A protein surface that mixes charged and greasy side chains poses an awkward chemical problem. A binder gains by covering the nonpolar groups, but any charge it shields from water along the way needs a new partner. The site considered here, on a Sce7726 family protein from Bacillota, was such a surface, with lysines and glutamates lying among hydrophobic residues on helices and loops.

The target sequence was: MKKFDTYMVNKIFTVPYLDRMISEDSIPDTFFECVRRYVKTDDATIGEAISEIYHFMNYEYRNEYYYKNTILNQLLIKKHDLYNTAALTELPIGDSKADFIMINGRGVVYEIKTDLDNLIRLENQLKDYYKVFSYIYVVVGNKQLPHVKEFLKDQKVGIYELTASGRLICRKKAFYNRDNLSYEAMFQVLRKAEFESIILKHFHKLPEVNSFQYYRECKKWLERINIVTLQKDVMKCLKARTLMLIENKLEEKVPYELRFYAYFSKKISTNYQDIDKLWNARMEG

The starting design, a helical minibinder of 92 residues, was: DDDDDIKHESVKDFIRAIRSILRYIRQLARDKDVTAEEIKEMIKILKKMLKRVEKKKNESGDENQEVLDVLEIEIYILLIMLFRRRDDKDDD

This is the structural model for those sequences.
């Protein structure tokens, strides 16, 4: 069998690429090449092609999109209410970037290690994430599970397995860890208006200093707040970025394969008509 | 129906209504063409909504406090953004 082209498939399953297909009404040549290689259905709609490529990935290579979409479907949509739980992706923390975060009262980081990933940076990533979050899971496939279990066996970090059948199973529960919370890291993950809102809540005014000193002074003011209290405020600010109380119709209106995309895209409408239009479109080329 | 007629409305319906208005205001707050008068009206609306959220927090049980806290924080964030937009327009 020819090698599975992970680069081509990884490119297709990204928010920017899918936004281009939907909002620009333009199907890139790379998508047609992927269809020619991997889709067996004659006269497939775009939706049928996406579905075949997506399910083919389960056998060849489950990339980060596959993992994130599975976490969204099985841990957020199935287990939680989109009215009360928000997700974030790609959050910079220290020198690391958290892959997936869910917030429902408490924030939980899900760090994904695909079958092609090494674990060299994992220890430093976990150290960074604990500066802001108190619950962390590492999410790995069945092939990496034994190595990750041994690597993490004495740590508070939990483990989810993505099984060969595509189901997420908790293999080790994450335990609460507040020991490494950092005022600096929490300040750095907040946007300007967000840390200003926290300052106004606690102090009823903002620092009155010049622009060169302003950020440093804001950080000093946040350091006067109890660190666990500040963490709770940070979680609320992060949750507010993506909470979907108004349009909780992903499961009803969006095909399984595209729910991660639909949740995080800024360009599609909340009624999801643009996704339905693409899904049923014929390939003409 | 107005607010007086919906006194027995679930807290979830209240949260949905507030989120709908906040979503609209977020969109307008990012629009560079918004007028000074529109900014002033949005600030007035947000101040009124803040009072309503605070009242609902005092009336509600523990189960809704976190979501109401999130709404309150979002209102503060939008107010800060709009105060800055108002100050910039007044300089013109």
């Amino acid at each position: 069998m020819k090698k599975f082209d992970t680069y081509m498939v990884n490119k297709i399953f990204t928010v920017p690429y899918l936004d281009r297909m939907i909002s620009e009404d333009s199907i890139p040549d790379t998508f047609f090449e992927c269809v020619r290689r991997y889709v067996k259905t004659d006269d497939a709609t775009i939706g049928e092609a996406i579905s075949e490529i997506y399910h083919f990935m389960n056998y060849e290579y489950r990339n980060e999109y596959y993992y994130k979409n599975t976490i969204l479907n099985q841990l957020l949509i199935k287990k939680h209410d989109l009215y009360n739980t928000a997700a974030l992706t790609e959050l910079p923390i220290g020198d690391s970037k958290a892959d997936f975060i869910m917030i429902n009262g408490r924030g939980v980081v899900y760090e994904i290690k695909t079958d092609l990933d090494n674990l060299i940076r994992l220890e430093n990533q976990l150290k960074d994430y604990y500066k802001v979050f108190s619950y962390i899971y590492v999410v790995v496939g069945n092939k990496q599970l034994p190595h990750v279990k041994e690597f993490l066996k004495d740590q508070k970090v939990g483990i989810y397995e993505l099984t060969a059948s595509g189901r997420l199973i908790c293999r080790k529960k994450a335990f609460y860890n507040r020991d490494n919370l950092s005022y600096e890291a929490m300040f750095q993950v907040l946007r300007k208006a967000e840390f200003e809102s926290i300052i106004l809540k606690h102090f009823h005014k903002l620092p009155e200093v010049n622009s060169f000193q302003y950020y440093r002074e804001c950080k000093k003011w946040l350091e006067r707040i109890n660190i666990v209290t500040l963490q709770k405020d940070v979680m609320k600010c992060l949750k507010a970025r993506t909470l979907m109380l108004i349009e909780n119709k992903l499961e009803e209106k969006v095909p399984y394969e595209l729910r991660f995309y639909a949740y995080f895209s800024k360009k599609i409408s909340t009624n999801y008509q643009d996704i339905d239009k693409l899904w049923n479109a014929r390939m003409e080329g | 129906d107005d607010d007086d007629d919906i006194k027995h409305e679930s807290v979830k319906d209240f949260i949905r209504a507030i989120r709908s208005i906040l979503r609209y205001i977020r969109q307008l707050a990012r629009d560079k063409d918004v007028t000074a008068e529109e900014i002033k009206e949005m600030i007035k609306i947000l101040k009124k909504m803040l009072k309503r959220v605070e009242k609902k927090k005092n009336e509600s049980g523990d189960e809704n406090q976190e979501v109401l806290d999130v709404l309150e924080i979002e209102i503060y964030i939008l107010l800060i953004m709009l105060f800055r937009r108002r100050d910039d327009k007044d300089d013109d």

All structures and outcomes here came from computational prediction, not from an assay. Each mutant was made from the working design, meaning the best one so far, and was compared with it.

The predicted change in binding for I80V was an increase. The starting binder could not be placed on the target with any confidence, whereas this mutant settled with Val80, on its third helix, against the target's Glu196. Valine keeps the branched, nonpolar character of isoleucine with one carbon fewer, so it may simply have fitted better, although there was no reliable earlier structure to compare. This mutant became the working design.

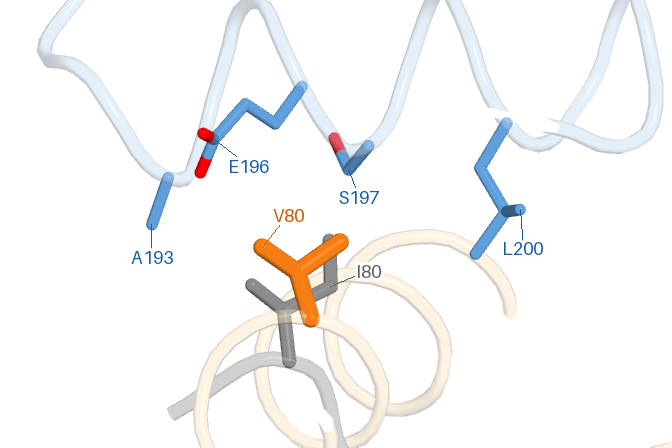
The I80V swap is shown with the old side chain in gray, the new one in orange, and target residues Ala193, Glu196, Ser197 and Leu200 in blue. Only one of the repeated predictions is pictured each time, with dashes for its possible hydrogen bonds; the text follows the consensus of the predictions, so the two can differ.

The variant carrying E74D and V80T was predicted to engage the target less strongly than the working design did. The binder's Glu74 had only grazed target Ala240, while Val80 had rested on target Glu196, and after the swaps no dependable arrangement emerged. Threonine is shaped like valine but trades a methyl for a hydroxyl, which may have been costly to bury. The shorter acid at position 74 could also have been responsible, and neither swap was kept.

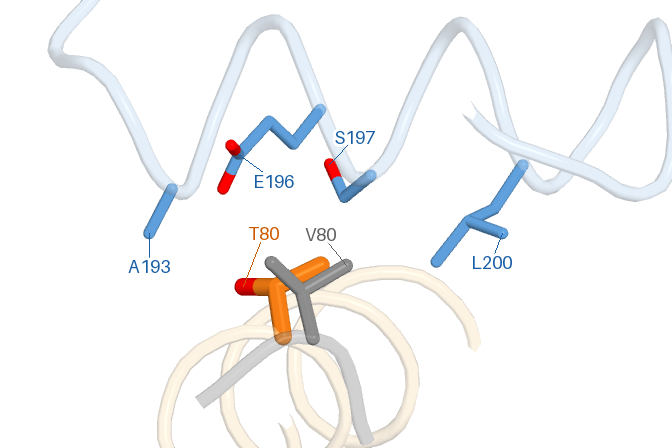
The V80T swap is shown beside target residues Ala193, Glu196, Ser197 and Leu200.

Introducing E66V and E72R was expected to lower binding sharply. On the binder's third helix, Glu66 had formed a salt bridge with target Lys239, and Glu72 had brushed target Lys201. The mutant had no convincing placement. Removing acids and adding an arginine opposite these lysines plausibly spoiled the charge match, though the blame could not be divided between the swaps. Both were dropped.

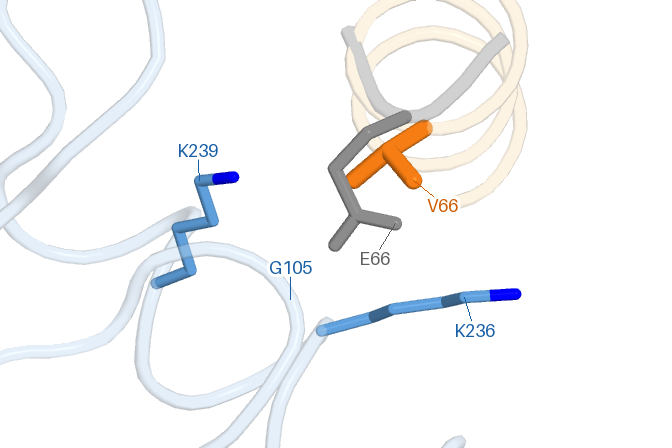
The E66V swap is laid onto the earlier design's pose, near target residues Gly105, Lys236 and Lys239.

Per the model, D69W with F83T probably impaired recognition of the target severely. The binder's Asp69 had lain against target Lys236 and paired with its charge, while Phe83, farther along the third helix, had covered target Leu200. With a bulky neutral ring in place of the acid and a small polar group in place of the phenyl ring, the binder no longer docked reliably. Either loss might have been enough, and the working design stood.

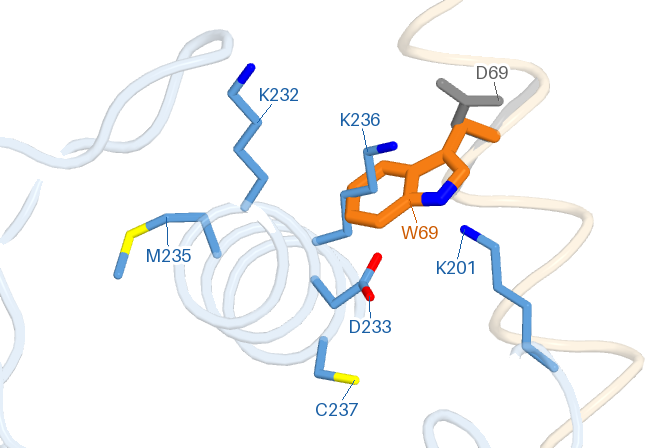
The D69W swap is laid onto the earlier design's pose, among target residues including Lys232, Asp233, Lys236 and Cys237.

For Y76L with R84I, the computed change in binding was a large decrease. The binder's Tyr76 had stretched across target Ser197, Leu200 and Lys201. Its Arg84 had been in a mixed setting, bridged to target Glu196 but close to the like charge of target Lys192. The mutant gave no trustworthy complex, perhaps because shorter, purely nonpolar side chains suited this partly polar stretch poorly. It was set aside.

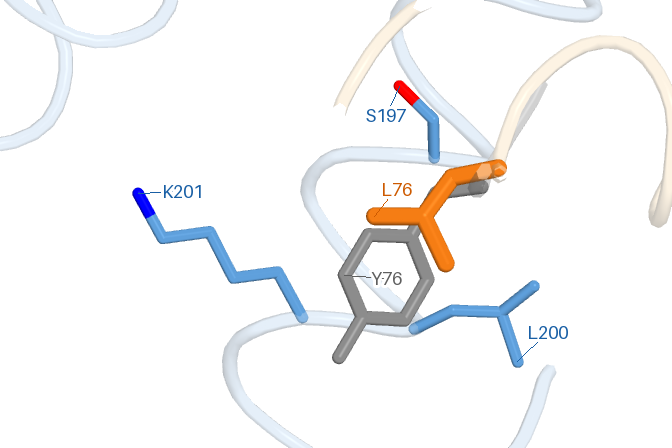
The Y76L swap is shown with target residues Ser197, Leu200 and Lys201.

The mutant with E74R and Y76R was modelled as engaging the target more strongly than the working design did. Where Glu74 had scarcely reached target Ala240, Arg74 hydrogen-bonded to the backbone of target Ala240 and Leu243 and leaned on Leu245. Arginine suits such a role because its long chain ends in hydrogen-bond donors, which backbone carbonyls can accept and glutamate lacks. Arg76 kept the tyrosine's contacts with target Ser197 and Lys201 but gave up Leu200.

Elsewhere, the binder's Lys12, Arg19 and Val70 gained contacts with the target's Glu247, Ile246 and Leu245, respectively. The new contacts around this loop suggested that Arg74 mattered, but neither swap was tested alone. Both were carried forward.

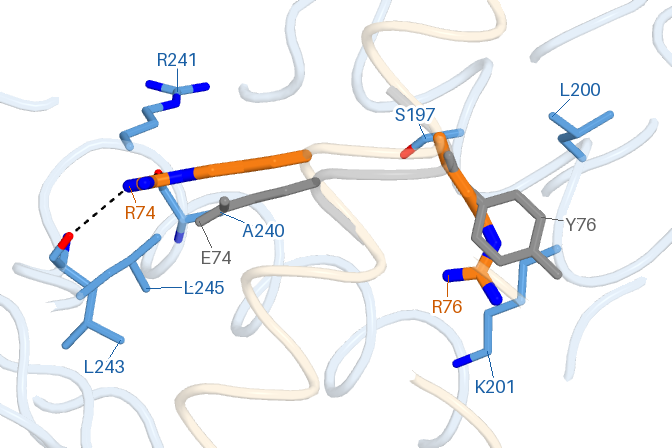
The Y76R and E74R swaps are shown with target residues including Ser197, Lys201, Ala240, Leu243 and Leu245.

Making I15V and N64D together was predicted to raise binding. On the binder's first helix, Val15 met target Leu245 as isoleucine had, and on the third, Asp64 retained asparagine's hydrogen bond to target Tyr83. What was new was that the binder's His8 and Lys12 also settled against that tyrosine. A carboxylate can be a stronger hydrogen-bond acceptor than an amide, and the smaller valine may have let the first helix approach, so either swap could have helped. Both joined the working design.

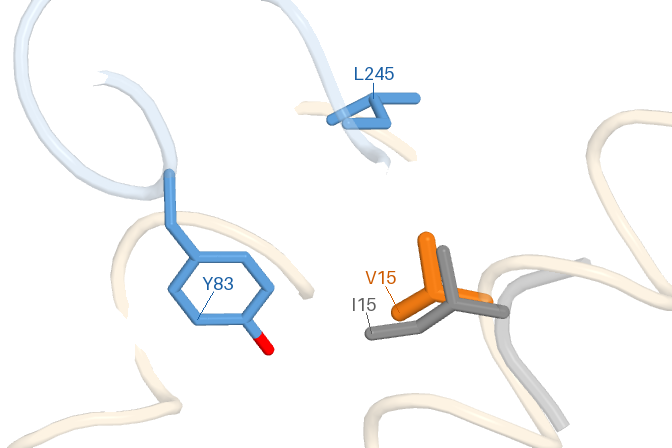
The I15V swap is shown with target residues Tyr83 and Leu245.

According to the model, V11K with F83L probably weakened recognition. The binder's Val11 had lightly touched target Tyr83 and its Phe83 had rested on target Leu200, but neither replacement held a lasting contact. Binder His8 and Lys12 also lost their packing against the target tyrosine. Leucine may have lacked the phenyl ring's reach, and the added charge may have disturbed the seating of the first helix. Neither swap was retained.

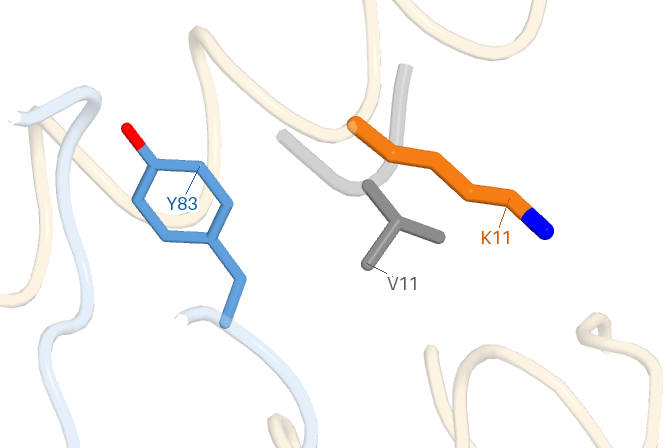
The V11K swap is shown beside the target's Tyr83.

The predicted effect of E63K, R84E and D87R on binding was an increase. The binder's Lys63 remained at the fringe of target Tyr83 and Asn84, as the glutamate had been, and position 87 had no stable partner before or after. Glu84 gave up arginine's bridge to target Glu196 and formed one with target Lys192, turning a likely repulsion into an attraction. Binder Val80 also gained target Ala193, while binder Lys12 slipped off target Tyr83. The reversal at position 84 offered the most direct explanation, although it was not isolated. All three swaps were kept.

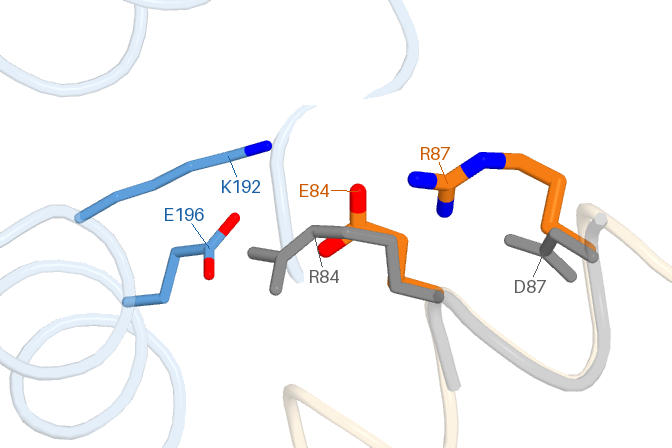
The R84E and D87R swaps are shown with target residues Lys192 and Glu196.

The F83I variant was computed to hold the target less strongly than the working design did. The binder's Ile83 lost the contact that phenylalanine had made with target Leu200. Binder Leu79 took up that leucine and Val67 reached target Leu245, but binder Glu84 now sat near the like charge of target Glu196. This single swap, consistent with the earlier leucine and threonine mutants, suggested that the position needed the length and broad face of the ring as well as hydrophobicity. Phe83 stayed.

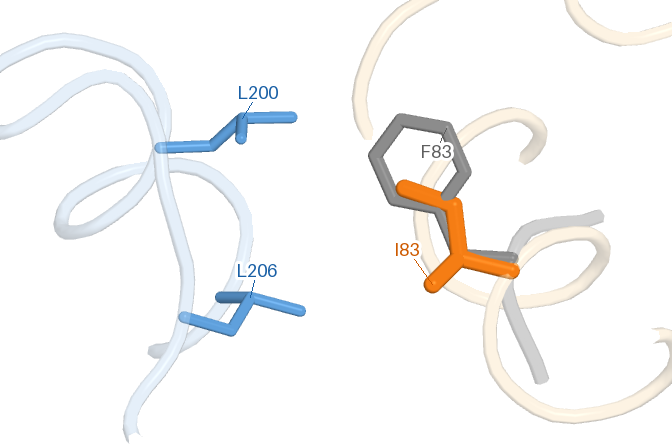
The F83I swap is shown with target residues Leu200 and Leu206.

Introducing V67L, D69A and R74K was expected to reduce binding greatly. The binder's Val67 had sat against target Tyr83, Asp69 had paired with target Lys236, and Arg74 had held the target backbone at Ala240 and Leu243. Afterward, the binder could not be confidently positioned. Two of these swaps looked conservative, but leucine branches differently from valine, and lysine keeps arginine's charge without its flat spread of donors. Alanine removed the acid altogether. The individual costs were unknown, and the mutant was discarded.

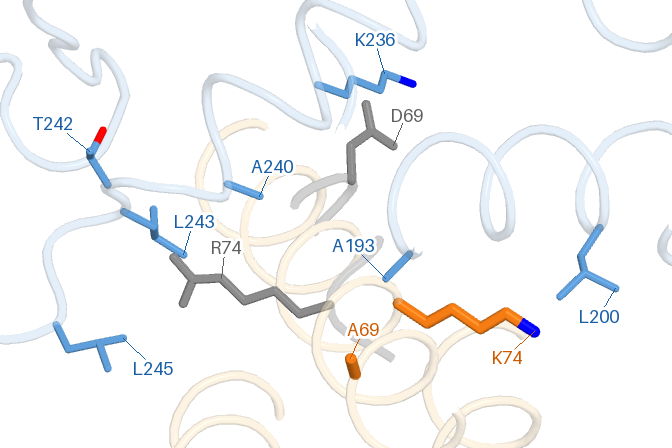
The R74K and D69A swaps are shown with target residues including Lys236, Ala240, Leu243 and Leu245.

Per the model, the combination of D2T, E37K, E59K and I73V probably enhanced recognition. The first three positions, on the binder's first and second helices, made no persistent target contact in either form. Val73 nestled against target Lys236, Cys237 and Ala240, just as isoleucine had. Meanwhile, binder Lys63 packed against target Asn84, Glu66 hydrogen-bonded to that same asparagine, and Asp64 added packing against target Tyr83. The smaller valine may have let the third helix sit more closely, though the binder's shift in overall charge could also have contributed. All four swaps went forward.

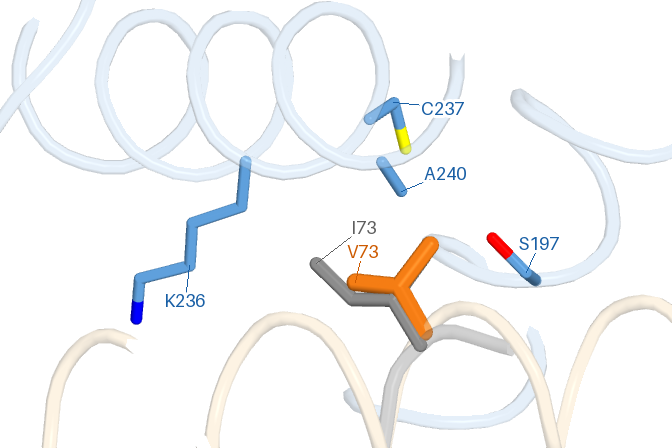
The I73V swap is shown with target residues Ser197, Lys236, Cys237 and Ala240.

For D69N, the modelled change in binding was a decrease. The binder's Asn69 still lay against target Lys236 but could not form aspartate's salt bridge. Binder Asp64 also lost its packing on target Tyr83, and Glu66 its hydrogen bond to target Asn84. Because asparagine is nearly the same size as aspartate, this swap pointed to the charge itself as valuable, in keeping with the tryptophan and alanine mutants. Asp69 was retained.

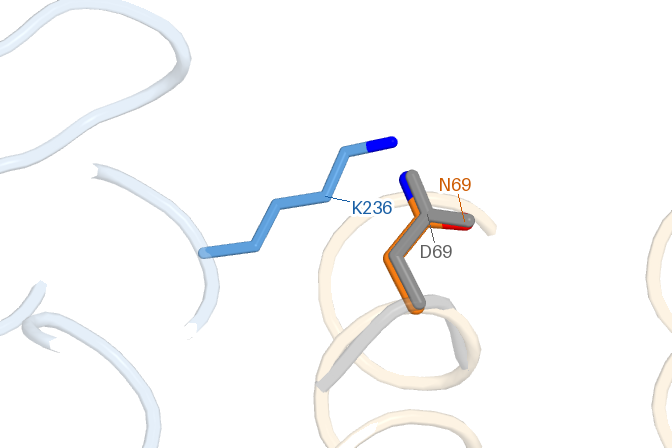
The D69N swap is shown beside the target's Lys236.

The mutant bearing K47Y and E66Q was predicted to engage the target about as strongly as the working design did. Tyr47, on the binder's second helix, just reached target Leu200, where lysine had made no regular contact. Gln66 lost the salt bridge to target Lys239 but kept the hydrogen bond to target Asn84 and added contact with target Gly105. Binder Arg74 stopped packing against target Ala240. The bridge from position 66 therefore seemed dispensable, or else the new contacts offset its loss. The working design was left unchanged.

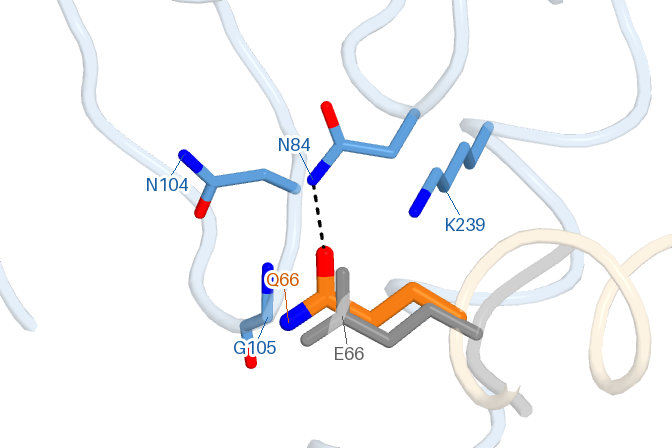
The E66Q swap is shown with target residues Asn84, Asn104, Gly105 and Lys239.

Introducing V73L was predicted to lower binding by a wide margin. The binder's Leu73 still met target Lys236 and Cys237 but lost valine's contact with Ala240. Along the same helix, Glu66 lost its hydrogen bond to target Asn84, Asp69 its packing on target Lys236, and Arg74 its bond to the backbone of target Ala240. Gains by binder Arg19, Met81 and Glu84, with target Met244, Ala193 and Lys192 respectively, did not compensate. Isoleucine, which is as large as leucine, had been tolerated here, so shape was the likelier cause. Leucine branches one carbon farther from the backbone and may have nudged the helix out of place. The swap was rejected.

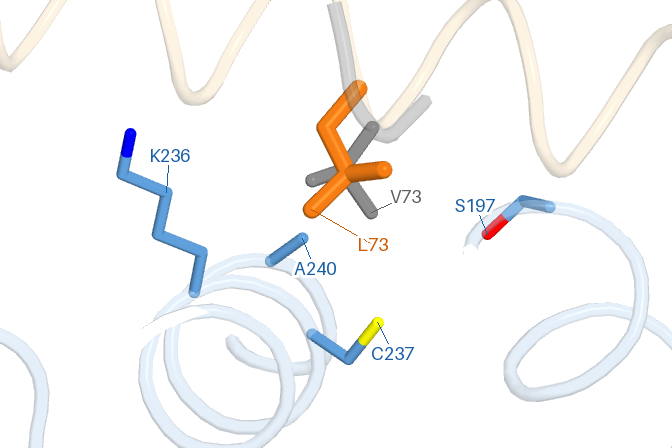
The V73L swap is shown with target residues Ser197, Lys236, Cys237 and Ala240.

The best design overall carried D2T, I15V, E37K, E59K, E63K, N64D, I73V, E74R, Y76R, I80V, R84E and D87R. It was predicted to bind far better than the starting design, and its interface was modelled with confidence.

Its sequence was: DTDDDIKHESVKDFVRAIRSILRYIRQLARDKDVTAKEIKEMIKILKKMLKRVEKKKNKSGDKDQEVLDVLEVRIRILLVMLFERRRDKDDD

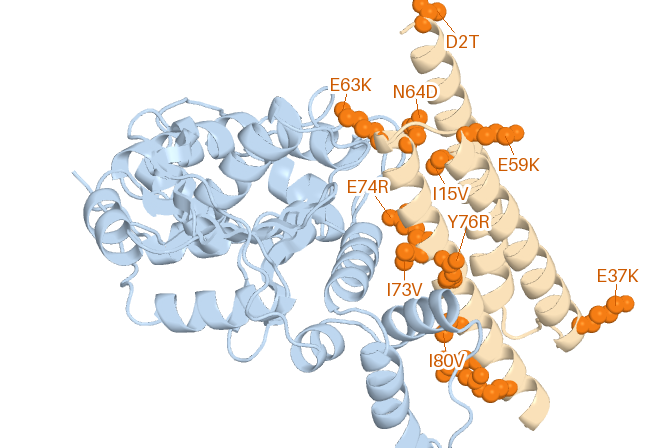
The whole final complex is shown with the target in pale blue, the binder in pale orange, and the side chains that differ from the start as orange spheres.

Taken together, the predictions favored a binder whose third helix carried most of the interface. They preferred compact valines at position 73, against target Lys236, Cys237 and Ala240, and at position 80, against target Glu196. They also favored an acid at 69 for target Lys236 and a phenylalanine at 83 for target Leu200. Single swaps supported each of these choices. Combined swaps supported arginine at 74 for the target backbone at Ala240 and Leu243, and at 76 beside target Ser197 and Lys201. Hydrogen-bonding side chains at 64 and 66 served target Tyr83 and Asn84. On the binder's first helix, His8 and Lys12 covered target Tyr83, while Val15, Arg16 and Arg19 met the target loop from Leu245 to Glu247. The case for binder Glu84 was less secure, since its salt bridge did not persist in the final complex.

The predictions disfavored leucine at 73, isoleucine at 80, a neutral residue at 69 and a smaller, nonaromatic one at 83. At these positions, even a swap that looked conservative on paper was enough to weaken the modelled binding.